# Antibody Fv mutations against a DUF59 domain-containing protein

The target is a DUF59 domain-containing protein from a Candidatus Bathyarchaeota archaeon.

Target sequence: MFLQTRWFEAYRQEYMRPEKNMRGGEESMSMEYDVLSKAREAASGVVDPEIGLTLGELNLIKDVRREDDSIVVEFIATTPFCPLGEVLALMVRDAVKEAVKGEKVLVYIRKHLNEEGINERVNRDQ

Starting Fv, numbered sequentially along each chain: VH: QVQLQQSGAELVKPGASVKISCKASGYTGEIIIYNWVKQRPGKGLEWIGQIVPNKGKTNYNGKFKGKATLTADKSSSTAYMQFSSLTSEDSAVYFCARLEIGEDYRPNYWGQGTTLTVSS VL: DIQMTQTTSSLSASLGDRVSISCRASQDIYGFLNWYQQKPDGTVKLLIHYAIMLSSGVPSRFSGSGFGTDYSLTITNLEQEDIATYFCQQRFGPPRTFGAGTKLEIK

Folding the sequences together gives this model.
Amino acid sequence: MFLQTRWFEAYRQEYMRPEKNMRGGEESMSMEYDVLSKAREAASGVVDPEIGLTLGELNLIKDVRREDDSIVVEFIATTPFCPLGEVLALMVRDAVKEAVKGEKVLVYIRKHLNEEGINERVNRDQ
Amino acid sequence: QVQLQQSGAELVKPGASVKISCKASGYTGEIIIYNWVKQRPGKGLEWIGQIVPNKGKTNYNGKFKGKATLTADKSSSTAYMQFSSLTSEDSAVYFCARLEIGEDYRPNYWGQGTTLTVSS
Amino acid sequence: DIQMTQTTSSLSASLGDRVSISCRASQDIYGFLNWYQQKPDGTVKLLIHYAIMLSSGVPSRFSGSGFGTDYSLTITNLEQEDIATYFCQQRFGPPRTFGAGTKLEIK
């Protein structure tokens, strides 16, 4: 009985473990989709002041996903040397945190000359 | 290697319409922005607007809204700027400039300019 | 609209000189400023972006400085090929606006 249930759950997983991405029943699945959708919408709405368009309009939001207890957002810098790269990363983090209150949020800028330092500082105070 | 080739000089009468082209050749990036700039003889430069072909998104200088229309054809890597109801105030050299951003960043490159003369 | 002012419309200098071209914004633009060179044949090239960063292929005798409202383009060891008109442009806020240009001539 117990082993059949666990085996059935493992079989239904195919390439992923339920504990990685599952939170339970249909209501938990619906709430998780809503959280990730709100996070993506918030991140996508941040405006690059140099271009005057949102990161979503520029197709610069690379990924929004759940990792363990955190929501992770990755975005690509407008240019590798943008002097406001850290400000943009903070704006993304703050917009997402406001949209999905109660969640731990990690933000990563990619393709920036100072990405390692920016990412450390932006995520340090969690 | 990116090259921007603009269409040739135009001589037109007041009230006519004109469409200026800006063709990019040599490659294509993922995220491209075209900007258009007006330069009258002995005057400064004026930004007309920008277009992002992938998203069809345009932004105009309010001074040119309703006067200029920006479009693009992704399959031919060509941006267009159309003017209507031309007056002598529209006589100028018009530049396109192409920027690639994100992973395939390339600095701003300008076309050679297109001279438009509106004369009776 | 953010106004960009280049108070010097033309400038004469000798080969080998050092010259500086000023540009002032009507409000803080936080270093979102480009410098362009327009040669006598009308061709335009980006020299500097973000006020201080040289574009690829631009000689190191060109440099930019400034933050806030006051910006400068400096050219050292002036060469014949530097005969051009130099424009600043702010890219902080729409519409993107240009200075009127500073024409550089060699005596």

All structures and outcomes here come from computational prediction, and none from an assay.

## Phenylalanine in place of light-chain Pro94

The first design puts phenylalanine in place of light-chain Pro94, a CDR-L3 residue with no consistent target contact. The mutation is favored by the calculation, and this design becomes the incumbent.

Phe94 lies against target Tyr15 and Gly52 and forms a backbone hydrogen bond with target Glu14. Nearby contacts rearrange: heavy-chain Lys55 gains a hydrogen bond to the backbone of target Glu57, and heavy-chain Ile101 moves from target Thr78 to Ile51. The aromatic ring probably helps by covering surface that proline cannot reach.

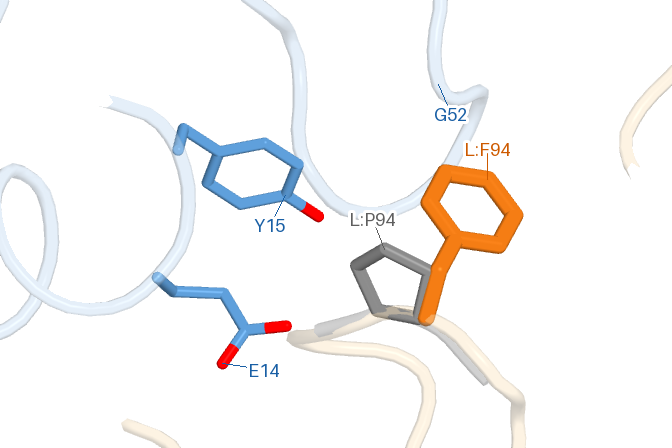
Phenylalanine (new side chain, orange) in place of light-chain Pro94 (old side chain, gray), with target Glu14, Tyr15 and Gly52 in blue and the old binder laid onto the new pose. These views use one predicted model apiece and draw its polar contacts as dashes; the description keeps to bonds found in a majority of the models.

## Glycine in place of light-chain Asp28

Light-chain Asp28, in CDR-L1, only grazes target Arg6. Glycine in its place is predicted to be tolerated, with no clear change in rank, and the incumbent stays.

Gly28 has no lasting target contact, and light-chain Tyr30 loses a hydrogen bond to the backbone of target Arg6. Despite their opposite charges, the aspartate and arginine appear to contribute little as a pair.

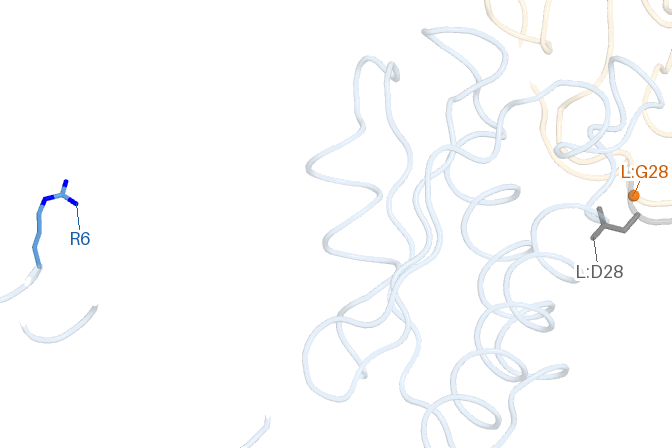
Glycine in place of light-chain Asp28, with target Arg6.

## Asparagine in place of light-chain Phe94

This design has asparagine in place of light-chain Phe94, which contacts target Glu14, Tyr15 and Gly52. It ranks worse than the incumbent, so phenylalanine is kept.

Asn94 retains only a marginal contact with target Gly52, and new contacts elsewhere, including those with target Pro80 and Phe81, do not compensate. Since both proline and asparagine rank below phenylalanine, the position seems to reward a large nonpolar side chain.

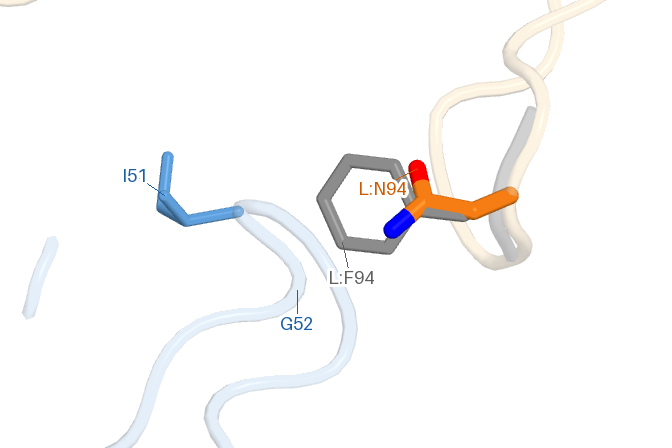
Asparagine in place of light-chain Phe94, with target Ile51 and Gly52 and the old binder laid onto the new pose.

## Valine in place of light-chain Ile52

Valine is tried in place of light-chain Ile52, a CDR-L2 residue that does not consistently reach the target. The design ranks about level with the incumbent and is not carried forward.

Val52 makes no regular contact either, while heavy-chain Arg106 picks up target Thr79. Removing a carbon from a side chain at the edge of the interface probably changes little buried surface.

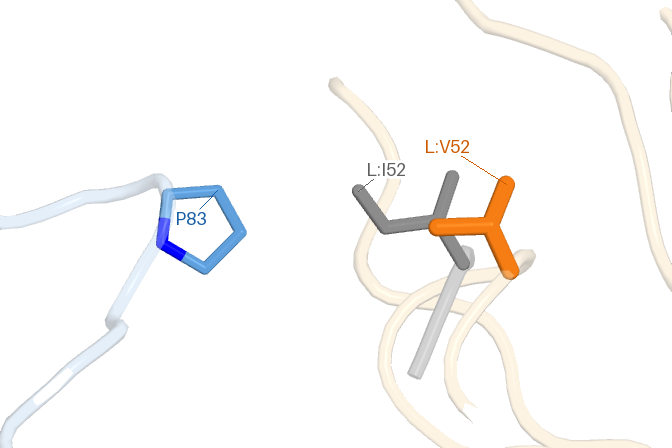
Valine in place of light-chain Ile52, with target Pro83.

## Aspartate in place of light-chain Tyr30

In CDR-L1, light-chain Tyr30 hydrogen-bonds to the backbone of target Arg6 and Trp7 and rests against Trp7 and Ala10. With aspartate in its place, the calculation shows no clear preference, and the incumbent is retained.

Asp30 has no persistent target contact, and the pose shifts. Heavy-chain Ile101 and Gly102 return to target Thr78, while heavy-chain Lys55 loses its bond to target Glu57. These exchanges may offset one another, or the contacts with the target's N-terminal segment may simply be worth little.

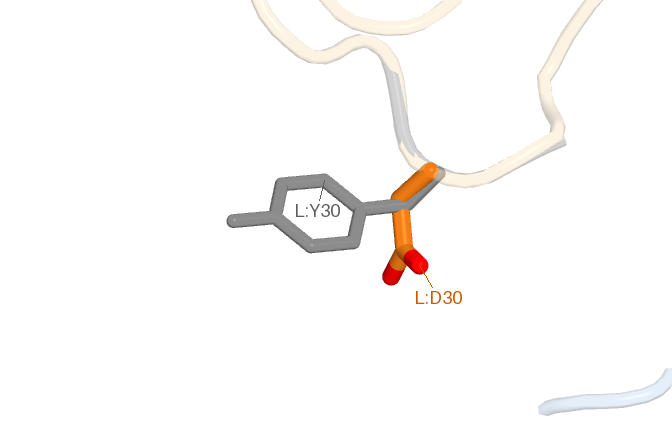
Aspartate in place of light-chain Tyr30, with the old binder laid onto the new pose and no target residue close enough to draw.

## Mutations at heavy-chain Ile33, Arg106 and Asn108 and light-chain Arg91

This design combines valine in place of heavy-chain Ile33, alanine in place of heavy-chain Arg106, isoleucine in place of heavy-chain Asn108, and isoleucine in place of light-chain Arg91. Ile33, in CDR-H1, touches target Ile51, whereas Arg106 and Asn108, in CDR-H3, have no stable contacts. Arg91, in CDR-L3, lies against target Glu50, forming a salt bridge with it and a hydrogen bond to its backbone. The combination is predicted to be advantageous, and all four mutations enter the incumbent.

Light-chain Ile91 still contacts target Glu50, now joined by heavy-chain Leu99. Heavy-chain Val33, Ala106 and Ile108 only brush target Ile51, Phe81 and Glu50, respectively. A less charged, more nonpolar surface may fit this part of the target more closely. No single mutation can be credited, but the salt bridge is dispensable in this combination.

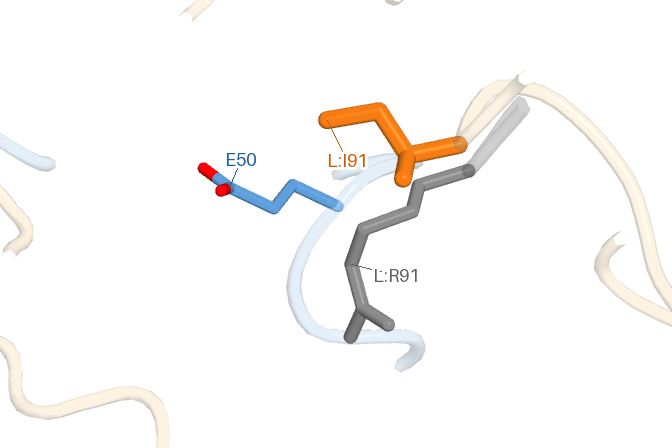
Isoleucine in place of light-chain Arg91, with target Glu50.

## Isoleucine in place of light-chain Phe32

Light-chain Phe32, in CDR-L1, sits against target Pro49, Leu84 and Val87. Isoleucine in its place is strongly disfavored by the calculation and is discarded.

Ile32 keeps target Leu84 and reaches Trp7 but loses Pro49 and Val87. Light-chain Phe92 also loses target Pro49, and light-chain Tyr50 loses target Cys82. Hydrophobicity alone seems insufficient here: a flat ring probably spans this patch in a way that a short, branched side chain cannot.

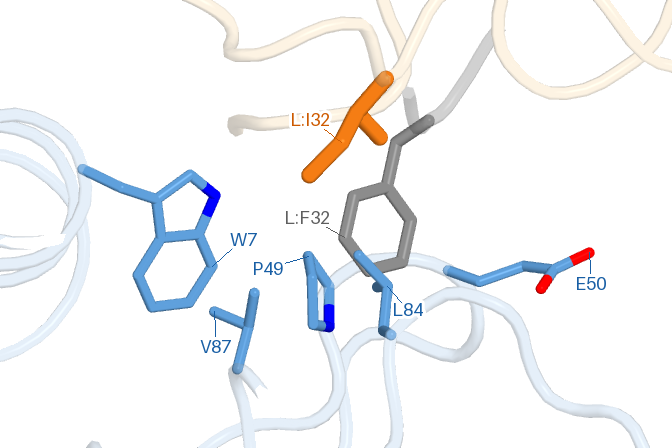
Isoleucine in place of light-chain Phe32, with target Trp7, Pro49, Glu50, Leu84 and Val87.

## Leucine in place of heavy-chain Lys55

Leucine is introduced in place of heavy-chain Lys55, a CDR-H2 residue that lies along target Leu53 and hydrogen-bonds to the backbone of target Glu57. The design ranks far worse, and lysine remains.

Leu55 makes only faint contact with target Leu53, and light-chain contacts with target Trp7, Tyr11 and Glu14 disappear. Lysine likely suits the site because it combines a long aliphatic stem with a terminal hydrogen-bond donor, while leucine is shorter and has no such donor.

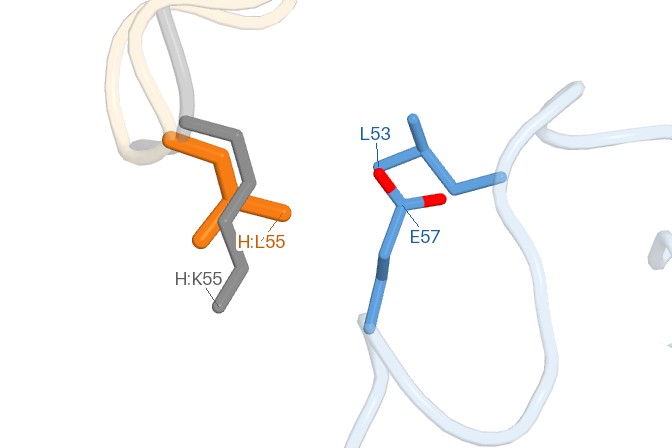
Leucine in place of heavy-chain Lys55, with target Leu53 and Glu57.

## Serine in place of heavy-chain Gly102

In the incumbent, heavy-chain Gly102 of CDR-H3 has no sustained target contact. Serine in its place ranks better and is carried forward.

Ser102 just reaches target Phe81. Heavy-chain Val33 settles against target Ile51, while heavy-chain Tyr105 leaves target Phe81. These small changes do not clearly explain the gain, although serine may restrain a loop that glycine leaves flexible.

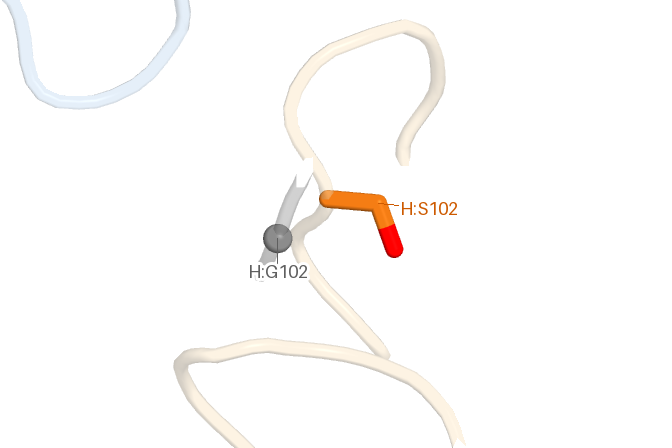
Serine in place of heavy-chain Gly102, with no target residue close enough to draw.

## Asparagine in place of heavy-chain Ile31

The next design has asparagine in place of heavy-chain Ile31, a CDR-H1 residue in contact with target Ile51. The mutation is predicted to be highly damaging, and the incumbent stands.

Asn31 loses target Ile51 and only skims Leu58. Heavy-chain Ala106 and light-chain Ile52 also lose their contacts with target Phe81 and Pro83, respectively. A polar amide is probably a poor partner for the aliphatic surface of target Ile51 and Leu58.

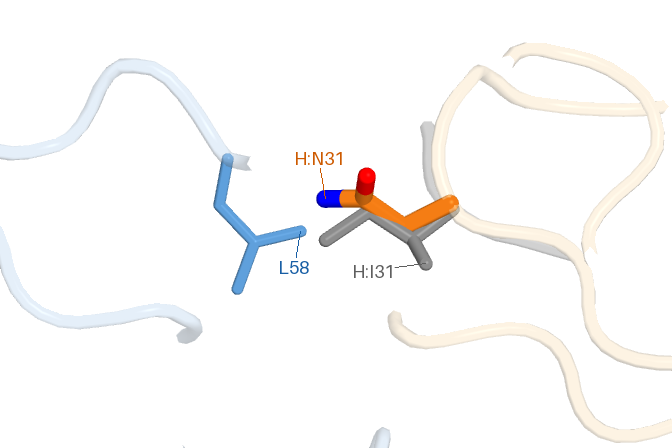
Asparagine in place of heavy-chain Ile31, with target Leu58 and the old binder laid onto the new pose.

## Methionine in place of light-chain Arg96

Light-chain Arg96, in CDR-L3, hydrogen-bonds to the backbone of target Pro49 and Glu50. The design with methionine in its place ranks far worse and is set aside.

Met96 has only a glancing contact with target Glu50, and heavy-chain Gln50 loses its hydrogen bond to the backbone of target Ile51. The guanidinium group probably anchors this target loop through its carbonyl oxygens, which methionine cannot do despite its long side chain.

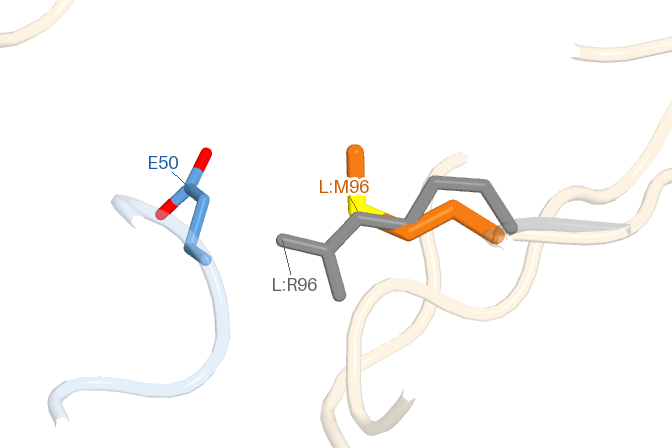
Methionine in place of light-chain Arg96, with target Glu50 and the old binder laid onto the new pose.

## Methionine in place of heavy-chain Ile31

Methionine is tried in place of heavy-chain Ile31, the CDR-H1 residue beside target Ile51. It is predicted to be tolerated without clear benefit, so isoleucine stays.

Met31 preserves the contact with target Ile51. Together with the asparagine result, this suggests that nonpolar character matters more here than exact shape.

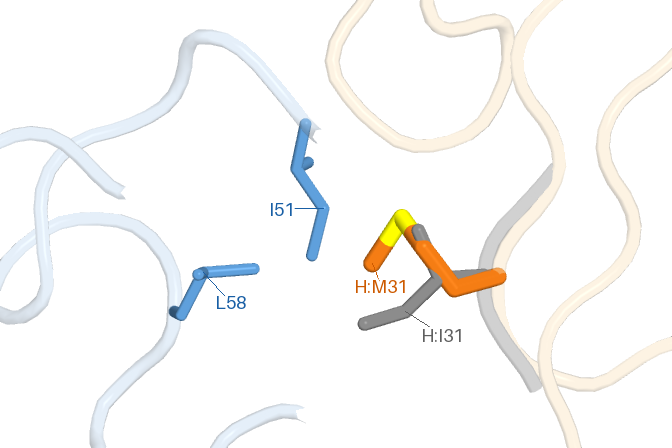
Methionine in place of heavy-chain Ile31, with target Ile51 and Leu58 and the old binder laid onto the new pose.

## Tyrosine in place of light-chain Phe32

This design puts tyrosine in place of light-chain Phe32, whose ring covers target Pro49, Leu84 and Val87. The calculation favors the mutation, and the design becomes the incumbent.

Tyr32 touches the same target residues. Retaining the ring is consistent with the aromatic preference suggested by the isoleucine design, but the contacts do not reveal why the added hydroxyl helps.

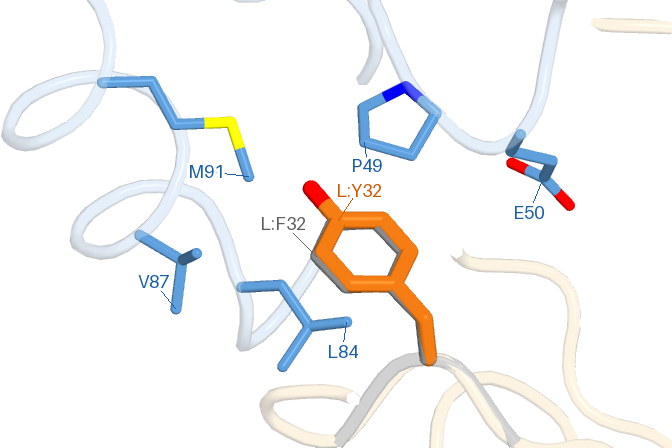
Tyrosine in place of light-chain Phe32, with target Pro49, Glu50, Leu84, Val87 and Met91.

## Glycine in place of heavy-chain Leu99

Heavy-chain Leu99, in CDR-H3, rests against target Glu50. Glycine in its place is disfavored by the calculation, and leucine is retained.

Gly99 no longer contacts the target, and heavy-chain Ala106 loses target Phe81, although light-chain Tyr32 gains target Glu50 and light-chain Phe67 gains target Trp7. Removing the side chain probably leaves a gap beside target Glu50 and may loosen CDR-H3.

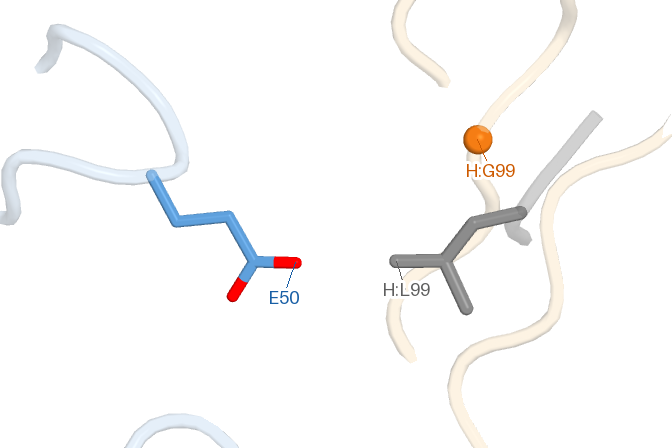
Glycine in place of heavy-chain Leu99, with target Glu50.

## Mutations at light-chain Gly31, Tyr32, His49 and Ile91

Four light-chain mutations are made together: serine in place of Gly31, phenylalanine in place of Tyr32, tyrosine in place of His49, and threonine in place of Ile91. Gly31 grazes target Leu84, and Tyr32 covers target Pro49, Leu84 and Val87. His49, a framework residue, hydrogen-bonds to target Glu50, which Ile91 also touches. The combination is predicted to be severely damaging, and none of it is adopted.

The model cannot place this Fv on the target reliably, so no new contacts can be described. Phe32 supports a pose in earlier designs and is unlikely to explain the whole loss. Altering two partners of target Glu50 at once may contribute, but the individual effects cannot be separated.

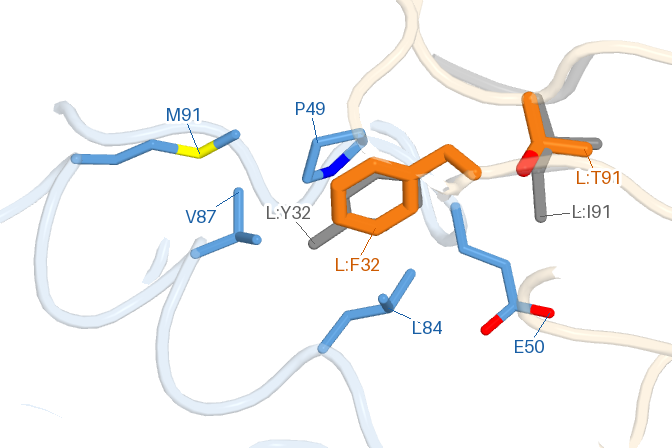
Phenylalanine in place of light-chain Tyr32 and threonine in place of light-chain Ile91, with target Pro49, Glu50, Leu84, Val87 and Met91 and the variant laid onto the earlier design's pose.

## The final design

The best design is the incumbent established by tyrosine in place of light-chain Phe32. It ranks far better than the starting Fv, and its interface is predicted with confidence. Its mutations give heavy-chain Val33, Ser102, Ala106 and Ile108 and light-chain Tyr32, Ile91 and Phe94.

Final Fv: VH: QVQLQQSGAELVKPGASVKISCKASGYTGEIIVYNWVKQRPGKGLEWIGQIVPNKGKTNYNGKFKGKATLTADKSSSTAYMQFSSLTSEDSAVYFCARLEISEDYAPIYWGQGTTLTVSS VL: DIQMTQTTSSLSASLGDRVSISCRASQDIYGYLNWYQQKPDGTVKLLIHYAIMLSSGVPSRFSGSGFGTDYSLTITNLEQEDIATYFCQQIFGFPRTFGAGTKLEIK

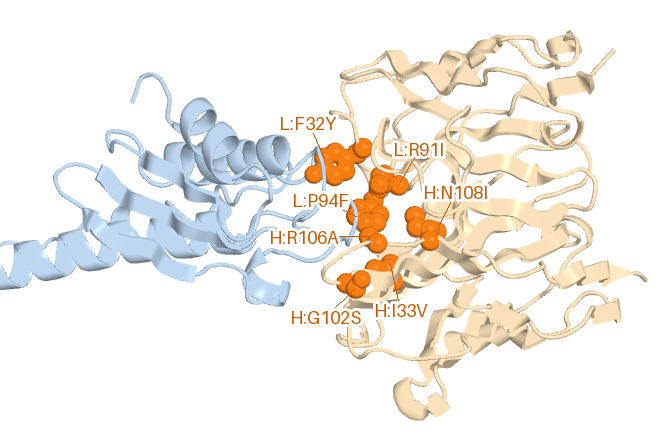
The whole final complex, with the target in pale blue, the binder in pale orange and the side chains that differ from the start as orange spheres.

## What the predictions favor against this target

The modelled site centers on the target loops from Pro49 to Leu53 and from Thr78 to Leu84, flanked by helical Glu57, Leu58 and Val87. Contacts with the target's N-terminal segment come and go, and are absent from the final interface.

At the first loop, the predictions favor hydrogen-bond donors directed at the backbone. Light-chain Arg96 serves target Pro49 and Glu50, and heavy-chain Gln50 serves target Ile51. Nearby, heavy-chain Lys55 bonds to the backbone of target Glu57, while heavy-chain Lys57 forms a salt bridge with that residue. Target Glu50 is enclosed by heavy-chain Leu99 and light-chain Ile91, with hydrogen bonds from light-chain His49 and Tyr50. Of these, Gln50, Lys57 and Tyr50 are never varied, so their importance is inferred from contacts alone.

The nonpolar surfaces call for matching side chains. The calculation prefers an aromatic ring at light-chain 32, with tyrosine the best tried, over target Pro49, Leu84 and Val87. It also favors phenylalanine at light-chain 94 beside target Gly52, and isoleucine or methionine at heavy-chain 31 against target Ile51. Serine is preferred to glycine at heavy-chain 102, for reasons that remain uncertain. Light-chain 28, 30 and 52 accept the substitutions tried.

The predictions argue against nonpolar replacements for heavy-chain Lys55 or light-chain Arg96, and against asparagine at heavy-chain 31 or light-chain 94. They also disfavor trading the ring at light-chain 32 for a branched aliphatic group, or removing the side chain at heavy-chain 99.